Scientist: Which surface of the target does this minibinder cover? The target is a polymerase beta nucleotidyltransferase domain-containing protein.

Target sequence: MVVRSSRNIYIALATLLEHMLQKYTRYRVLREFFDCPTKDFHMRELSRRTKIAQPSVTNHLNSLVKEGLVIKEKKGIYPTYVANRDNVLFKLYKKSDVILRIKQTGLGDYIYDACQPDAIVLFGSSAKGEDLENSDIDLFIQAPEKRLNLLQYEKKLNRKINLFFEENFSRLSGELKNNIINGTVLNGYLKVF

Starting binder sequence: DPFGFMSEENRERFFDLARRALRLIRRALREDEANGGTADDIFTPAERRRHERLLRRMARAAS

Predicted complex (target, then binder):
Amino acid sequence: MVVRSSRNIYIALATLLEHMLQKYTRYRVLREFFDCPTKDFHMRELSRRTKIAQPSVTNHLNSLVKEGLVIKEKKGIYPTYVANRDNVLFKLYKKSDVILRIKQTGLGDYIYDACQPDAIVLFGSSAKGEDLENSDIDLFIQAPEKRLNLLQYEKKLNRKINLFFEENFSRLSGELKNNIINGTVLNGYLKVF
Amino acid sequence: DPFGFMSEENRERFFDLARRALRLIRRALREDEANGGTADDIFTPAERRRHERLLRRMARAAS
């Protein structure tokens, strides 16, 4: 009698764990396309890179293709999959992912403590979800220039970080102004006037 | 992103441990069913200790 209750608890726990893992493994598959947006993947390669079983990767790929985030191609014997880079939702998810990953490194707090900036702004292709493999992360720091050691953050993000310092937004070139104002404020409030 | 409350490192560890816990439960359920499904506990004492350790590690990764 109590034995049936114990068994049912484990069945319920397994169901919950499976649900959580399906959401996480789907994200892990999708993130490969964020990181390598021009790459053609075979399912087996995605399985190897993510360490997710092939049936699960196949299910996630089918779901991502149906949603329009990934394009399935038949250029050879086995299908390949590539990011749908021009899709509005793909760009939105990709930019959201990079913003979250930057925040999780603690980079914003480090720069804030070192520079006391009015604002930290992510700009350029990453801010639009349009960055390609090995694109640099471009940050505008509204503060006087200061030397910072970015090595640990660059390793965590597997990308080079370029810092652009300027206290007075008006001194920037028109092109740079446009790129920064269309970026994403990570910290503080950008002062443009 | 529903996983944004954890660092990337803690998130990966949490889900690695979750996968291990799920495999342990599934194996124990299969073995119990094969033996008639009448056991008071699906785990041996060693399996129970391993399962509890996995759950404690998951809780630490999530905190």

Colleague: A mostly helical face, running from target R7 and Y10 past L17, M20 and L21 to Y24 and R31, with Q104 nearby. The binder lays its first helix along it. All structures and binding effects here are computed predictions, not measurements.

Scientist: With S7V+L29K, does the binder become less sticky?

Colleague: Yes, far less, as predicted. Binder S7, in the opening loop, has no steady contact, while L29, in the first helix, rests against target R7 and I11. The variant has no reliable placement, and neither edit can be blamed alone.

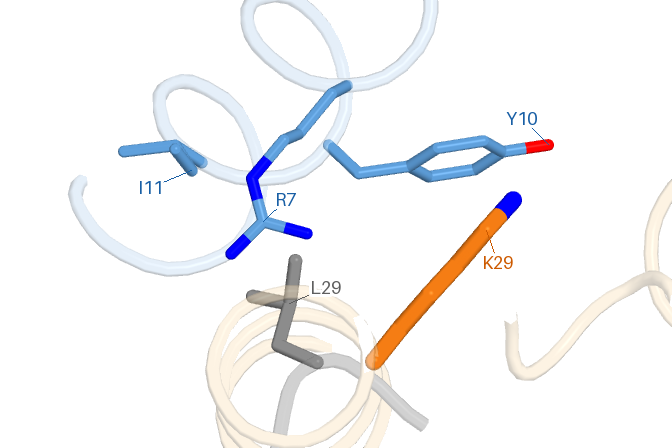
Binder L29K overlaid on the earlier pose, with the old side chain gray, the new one orange, and target R7, Y10 and I11 blue. Dashes in these pictures mark polar contacts in a single prediction; the text goes by what most predictions agree on, which may be fewer bonds.

Scientist: Does L29I weaken or strengthen binding?

Colleague: It weakens predicted binding, leaving the pose uncertain. Isoleucine is also hydrophobic but branches nearer the backbone, so shape probably matters beside target R7 and I11.

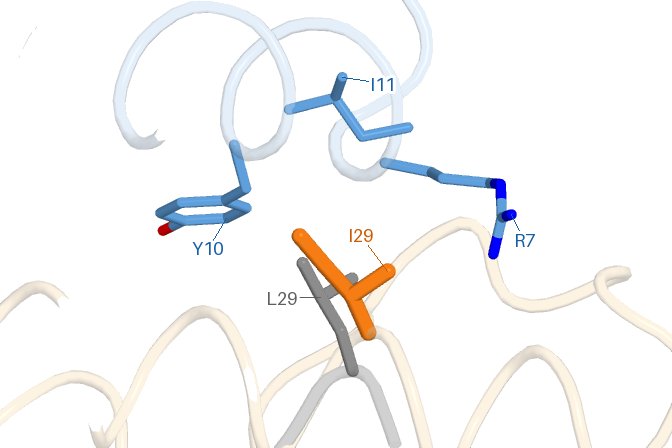
Binder L29I with target R7, Y10 and I11.

Scientist: What's the effect of A61L?

Colleague: Positive, by prediction, so it joins the incumbent, our best design so far. Neither side chain at this second-helix position steadily touches the target. Binder I25 gains contact with target A14, but the contacts offer no direct explanation.

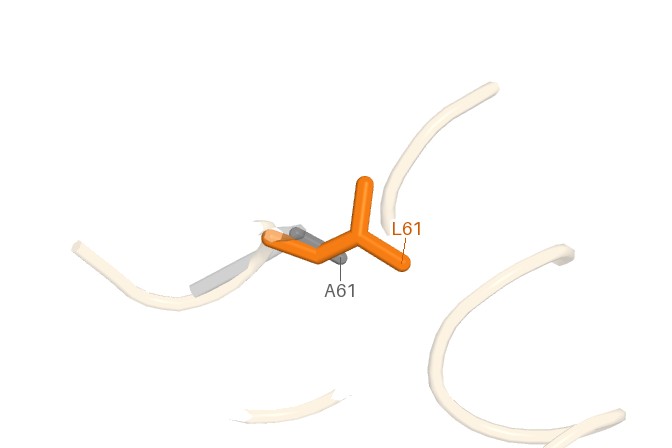
Binder A61L, with no target residue close enough to draw.

Scientist: Does M6N leave affinity intact?

Colleague: No, predicted affinity drops sharply, and no dependable pose emerges. Binder M6, in the opening loop, has a backbone hydrogen bond with target Q104. Asparagine could make that too, so this contact doesn't explain the loss.

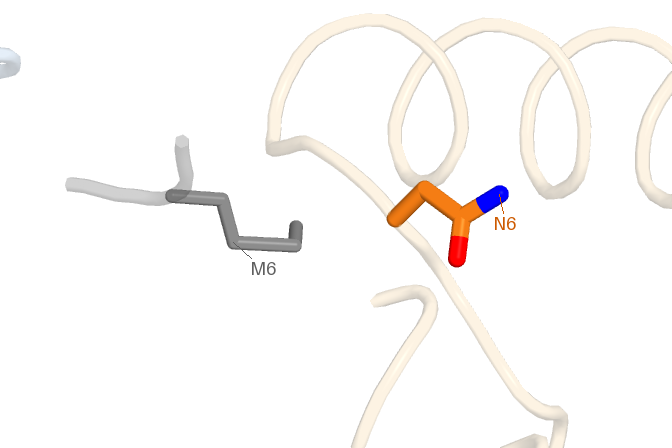
Binder M6N overlaid on the earlier pose, with no target residue close enough to draw.

Scientist: Is the binder less sticky with I25E+E33D?

Colleague: Yes, it's predicted to be. In the first helix, I25 lies against target Y10, L13 and A14. Glutamate keeps L13 and hydrogen-bonds to the A14 backbone but loses Y10, which binder H51 now meets. Binder D33 turns a glancing contact with target R7 into a salt bridge. Lost hydrophobic packing may outweigh those gains, though the edits aren't separated.

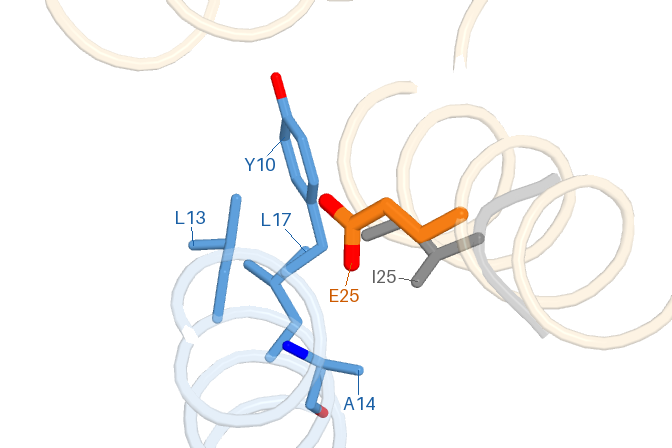
Binder I25E with target Y10, L13, A14 and L17.

Scientist: Does F3V strengthen binding or weaken it?

Colleague: It weakens modelled binding. The incumbent's loop residue F3 sits against target M20, whereas valine only grazes target Y24. The binder shifts, bringing its M58 onto target L17 but losing links to target Q104, R31 and M20. The larger ring probably steadies this end.

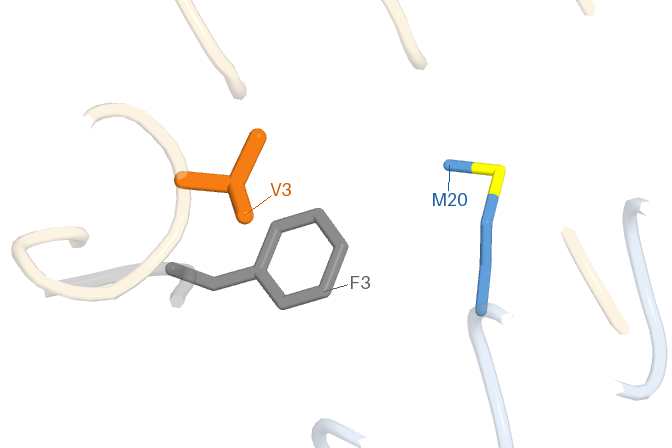
Binder F3V with target M20.

Scientist: What does F15D do?

Colleague: Negative, as computed. Binder F15, in the first helix, spans target M20, L21 and Y24. Aspartate retains only L21, and its charge likely suits this greasy patch poorly. As the pose shifts, binder R11 hydrogen-bonds to target M20's backbone, but binder F3 and G4 lose contacts.

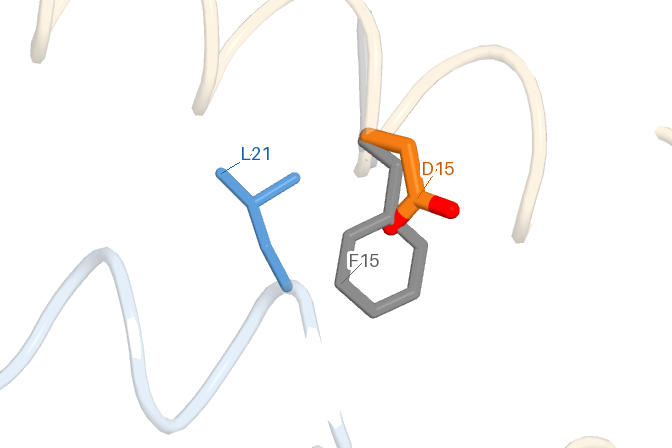
Binder F15D with target L21, the old binder overlaid on the new pose.

Scientist: Is affinity preserved with L29E?

Colleague: No, predicted affinity falls steeply. Leucine's contacts with target R7 and I11 give way to an unsettled pose. An acid might pair with that arginine, but apparently cannot replace leucine's fit.

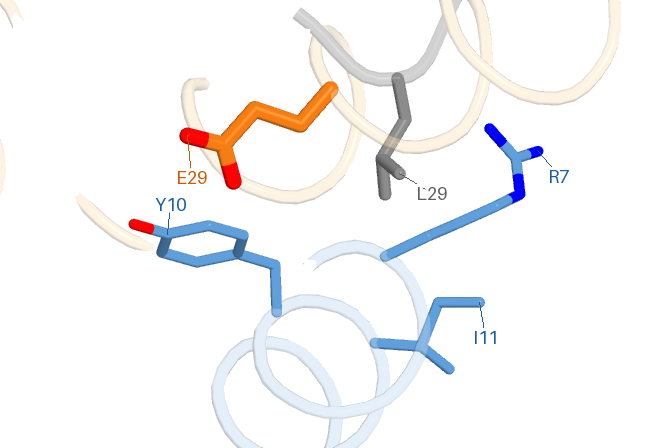
Binder L29E overlaid on the earlier pose, with target R7, Y10 and I11.

Scientist: Does F15A make the binder less sticky?

Colleague: Yes, much less in the prediction, with no convincing placement. Alanine removes the ring without adding charge, suggesting that covering target M20, L21 and Y24 matters in itself.

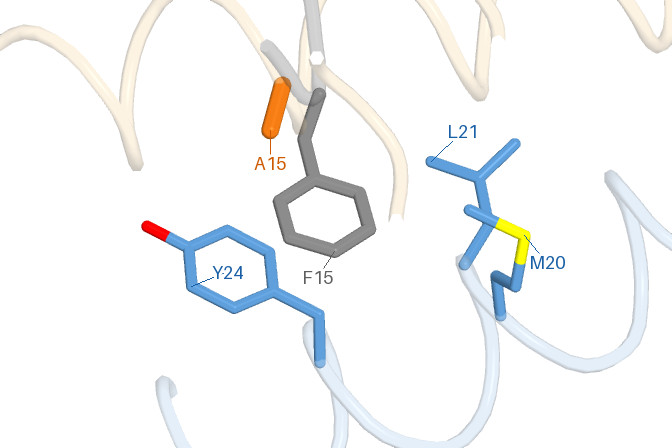
Binder F15A overlaid on the earlier pose, with target M20, L21 and Y24.

Scientist: Does R11Y+L29S weaken or strengthen binding?

Colleague: It greatly weakens predicted binding, and the pose is unresolved. Tyrosine removes a first-helix positive charge near target R31, while serine replaces the leucine against target R7 and I11. Earlier trials make L29S the likelier cause, but tyrosine's own effect is unknown.

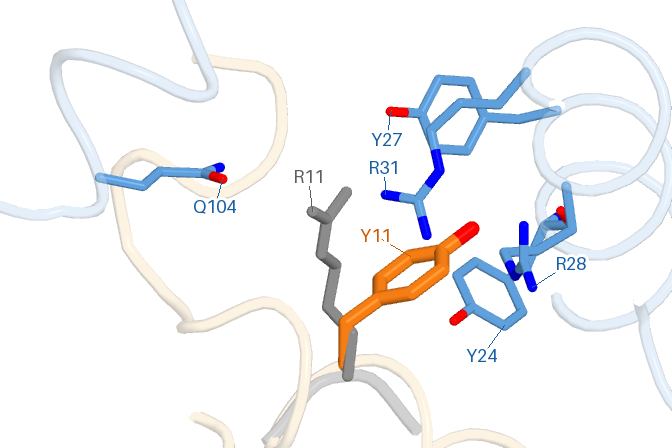
Binder R11Y overlaid on the earlier pose, with target Y24, Y27, R28, R31 and Q104.

Scientist: Does R11D+F15Y leave affinity intact?

Colleague: No, computed affinity drops. Binder D11 ends the like-charge pairing with target R31 but finds no steady partner. Binder Y15 keeps target L21 and Y24 and loses M20. The binder shifts, gaining packing through its F5, M6 and F14 while losing bonds to target Q104 and R31. Either edit could be responsible.

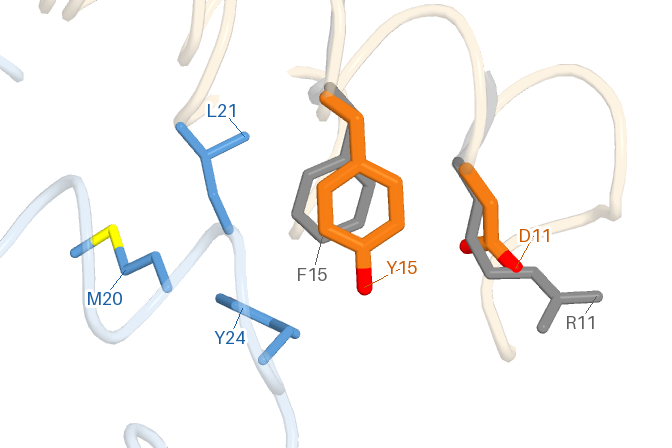
Binder R11D+F15Y with target M20, L21 and Y24, the old binder overlaid on the new pose.

Scientist: What's the effect of R11Q?

Colleague: Positive for predicted binding, and the incumbent now carries A61L+R11Q. Where arginine sits near target R31, neutral glutamine settles against target Y24, plausibly relieving repulsion while adding packing. Binder F3 also reaches that tyrosine, and binder E33 forms a salt bridge with target R7.

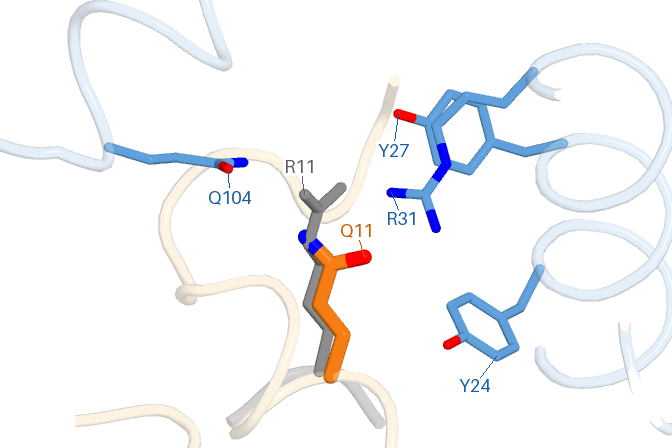
Binder R11Q with target Y24, Y27, R31 and Q104.

Scientist: With R19L+L29E, is the binder less sticky?

Colleague: Yes, far less, as modelled. In the incumbent's first helix, R19 touches target L21, and L29 touches target R7 and I11. The variant cannot be placed reliably. L29E is already very damaging alone, so this says little about R19L.

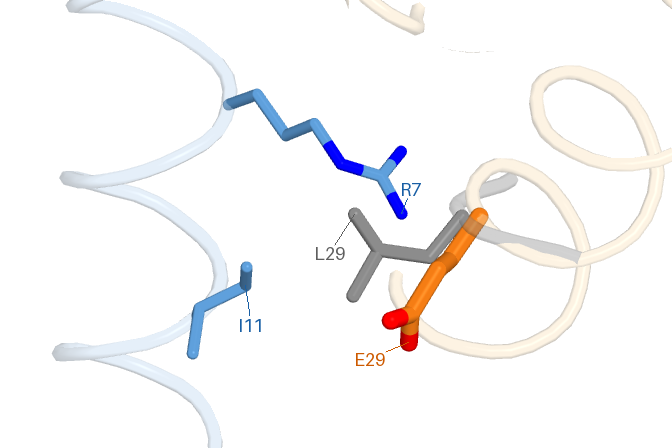
Binder L29E overlaid on the earlier pose, with target R7 and I11.

Scientist: Does G4L+H51I weaken or strengthen binding?

Colleague: It strengthens predicted binding, and both edits enter the incumbent. In the opening loop, L4 keeps glycine's backbone hydrogen bond to target Q104 and adds packing against target Y27 and L100. Binder D1, F3 and F5 gain contacts with target K23, Y27 and L100, respectively. In the second helix, H51 only brushes target Y10 and L13, and isoleucine has no steady contact. The loop looks the likelier source, but no trial isolates it.

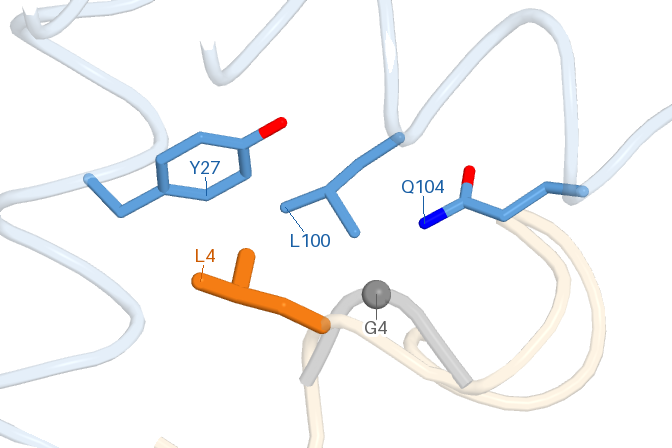
Binder G4L with target Y27, L100 and Q104.

Scientist: And the effect of F15W+L29Y?

Colleague: Negative, strongly so in the prediction. The binder sits differently: its W15 leaves target M20, L21 and Y24 for Y10, L13, I99 and K103, while its Y29 leaves target R7 and I11 for Y24. Perhaps one or both larger side chains cannot fit the original arrangement.

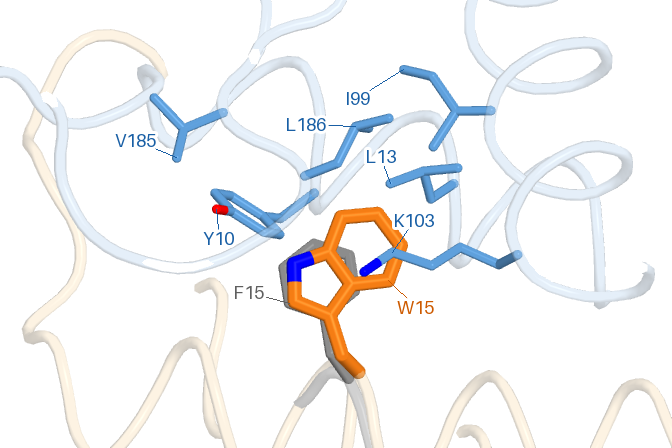
Binder F15W with target Y10, L13, I99, K103, V185 and L186, the old binder overlaid on the new pose.

Scientist: Which design is best overall?

Colleague: The one carrying G4L+R11Q+H51I+A61L, with a confidently modelled interface and far better predicted binding than the start.

Final sequence: DPFLFMSEENQERFFDLARRALRLIRRALREDEANGGTADDIFTPAERRRIERLLRRMARLAS

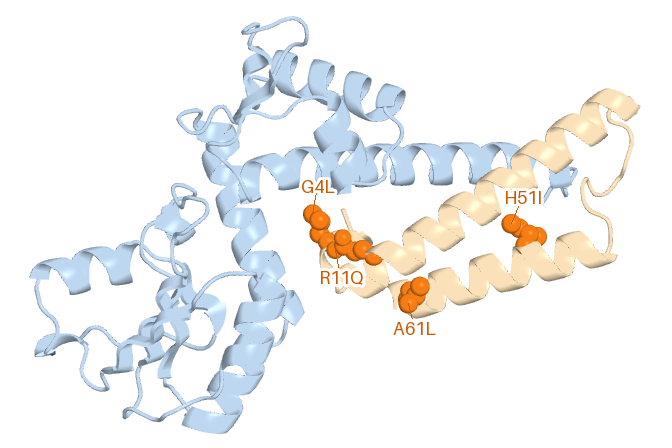
The final complex, with the target pale blue, the binder pale orange and the side chains that differ from the start as orange spheres.

Scientist: So what does this target want from a binder?

Colleague: The predictions favor a well-fitted hydrophobic helix face: binder F15 against target M20, L21 and Y24, binder L29 against target R7 and I11, and probably binder I25 against target Y10 and L13. Binder L22 and the salt bridges from binder E8, R26 and D32 accompany these, though no trial tests them.

They also favor neutral glutamine at binder position 11 and an opening loop that keeps F3 and M6, probably helped by leucine at position 4. They disfavor shrinking binder F3 or F15, putting charge on the hydrophobic face, and replacing binder L29, even with isoleucine.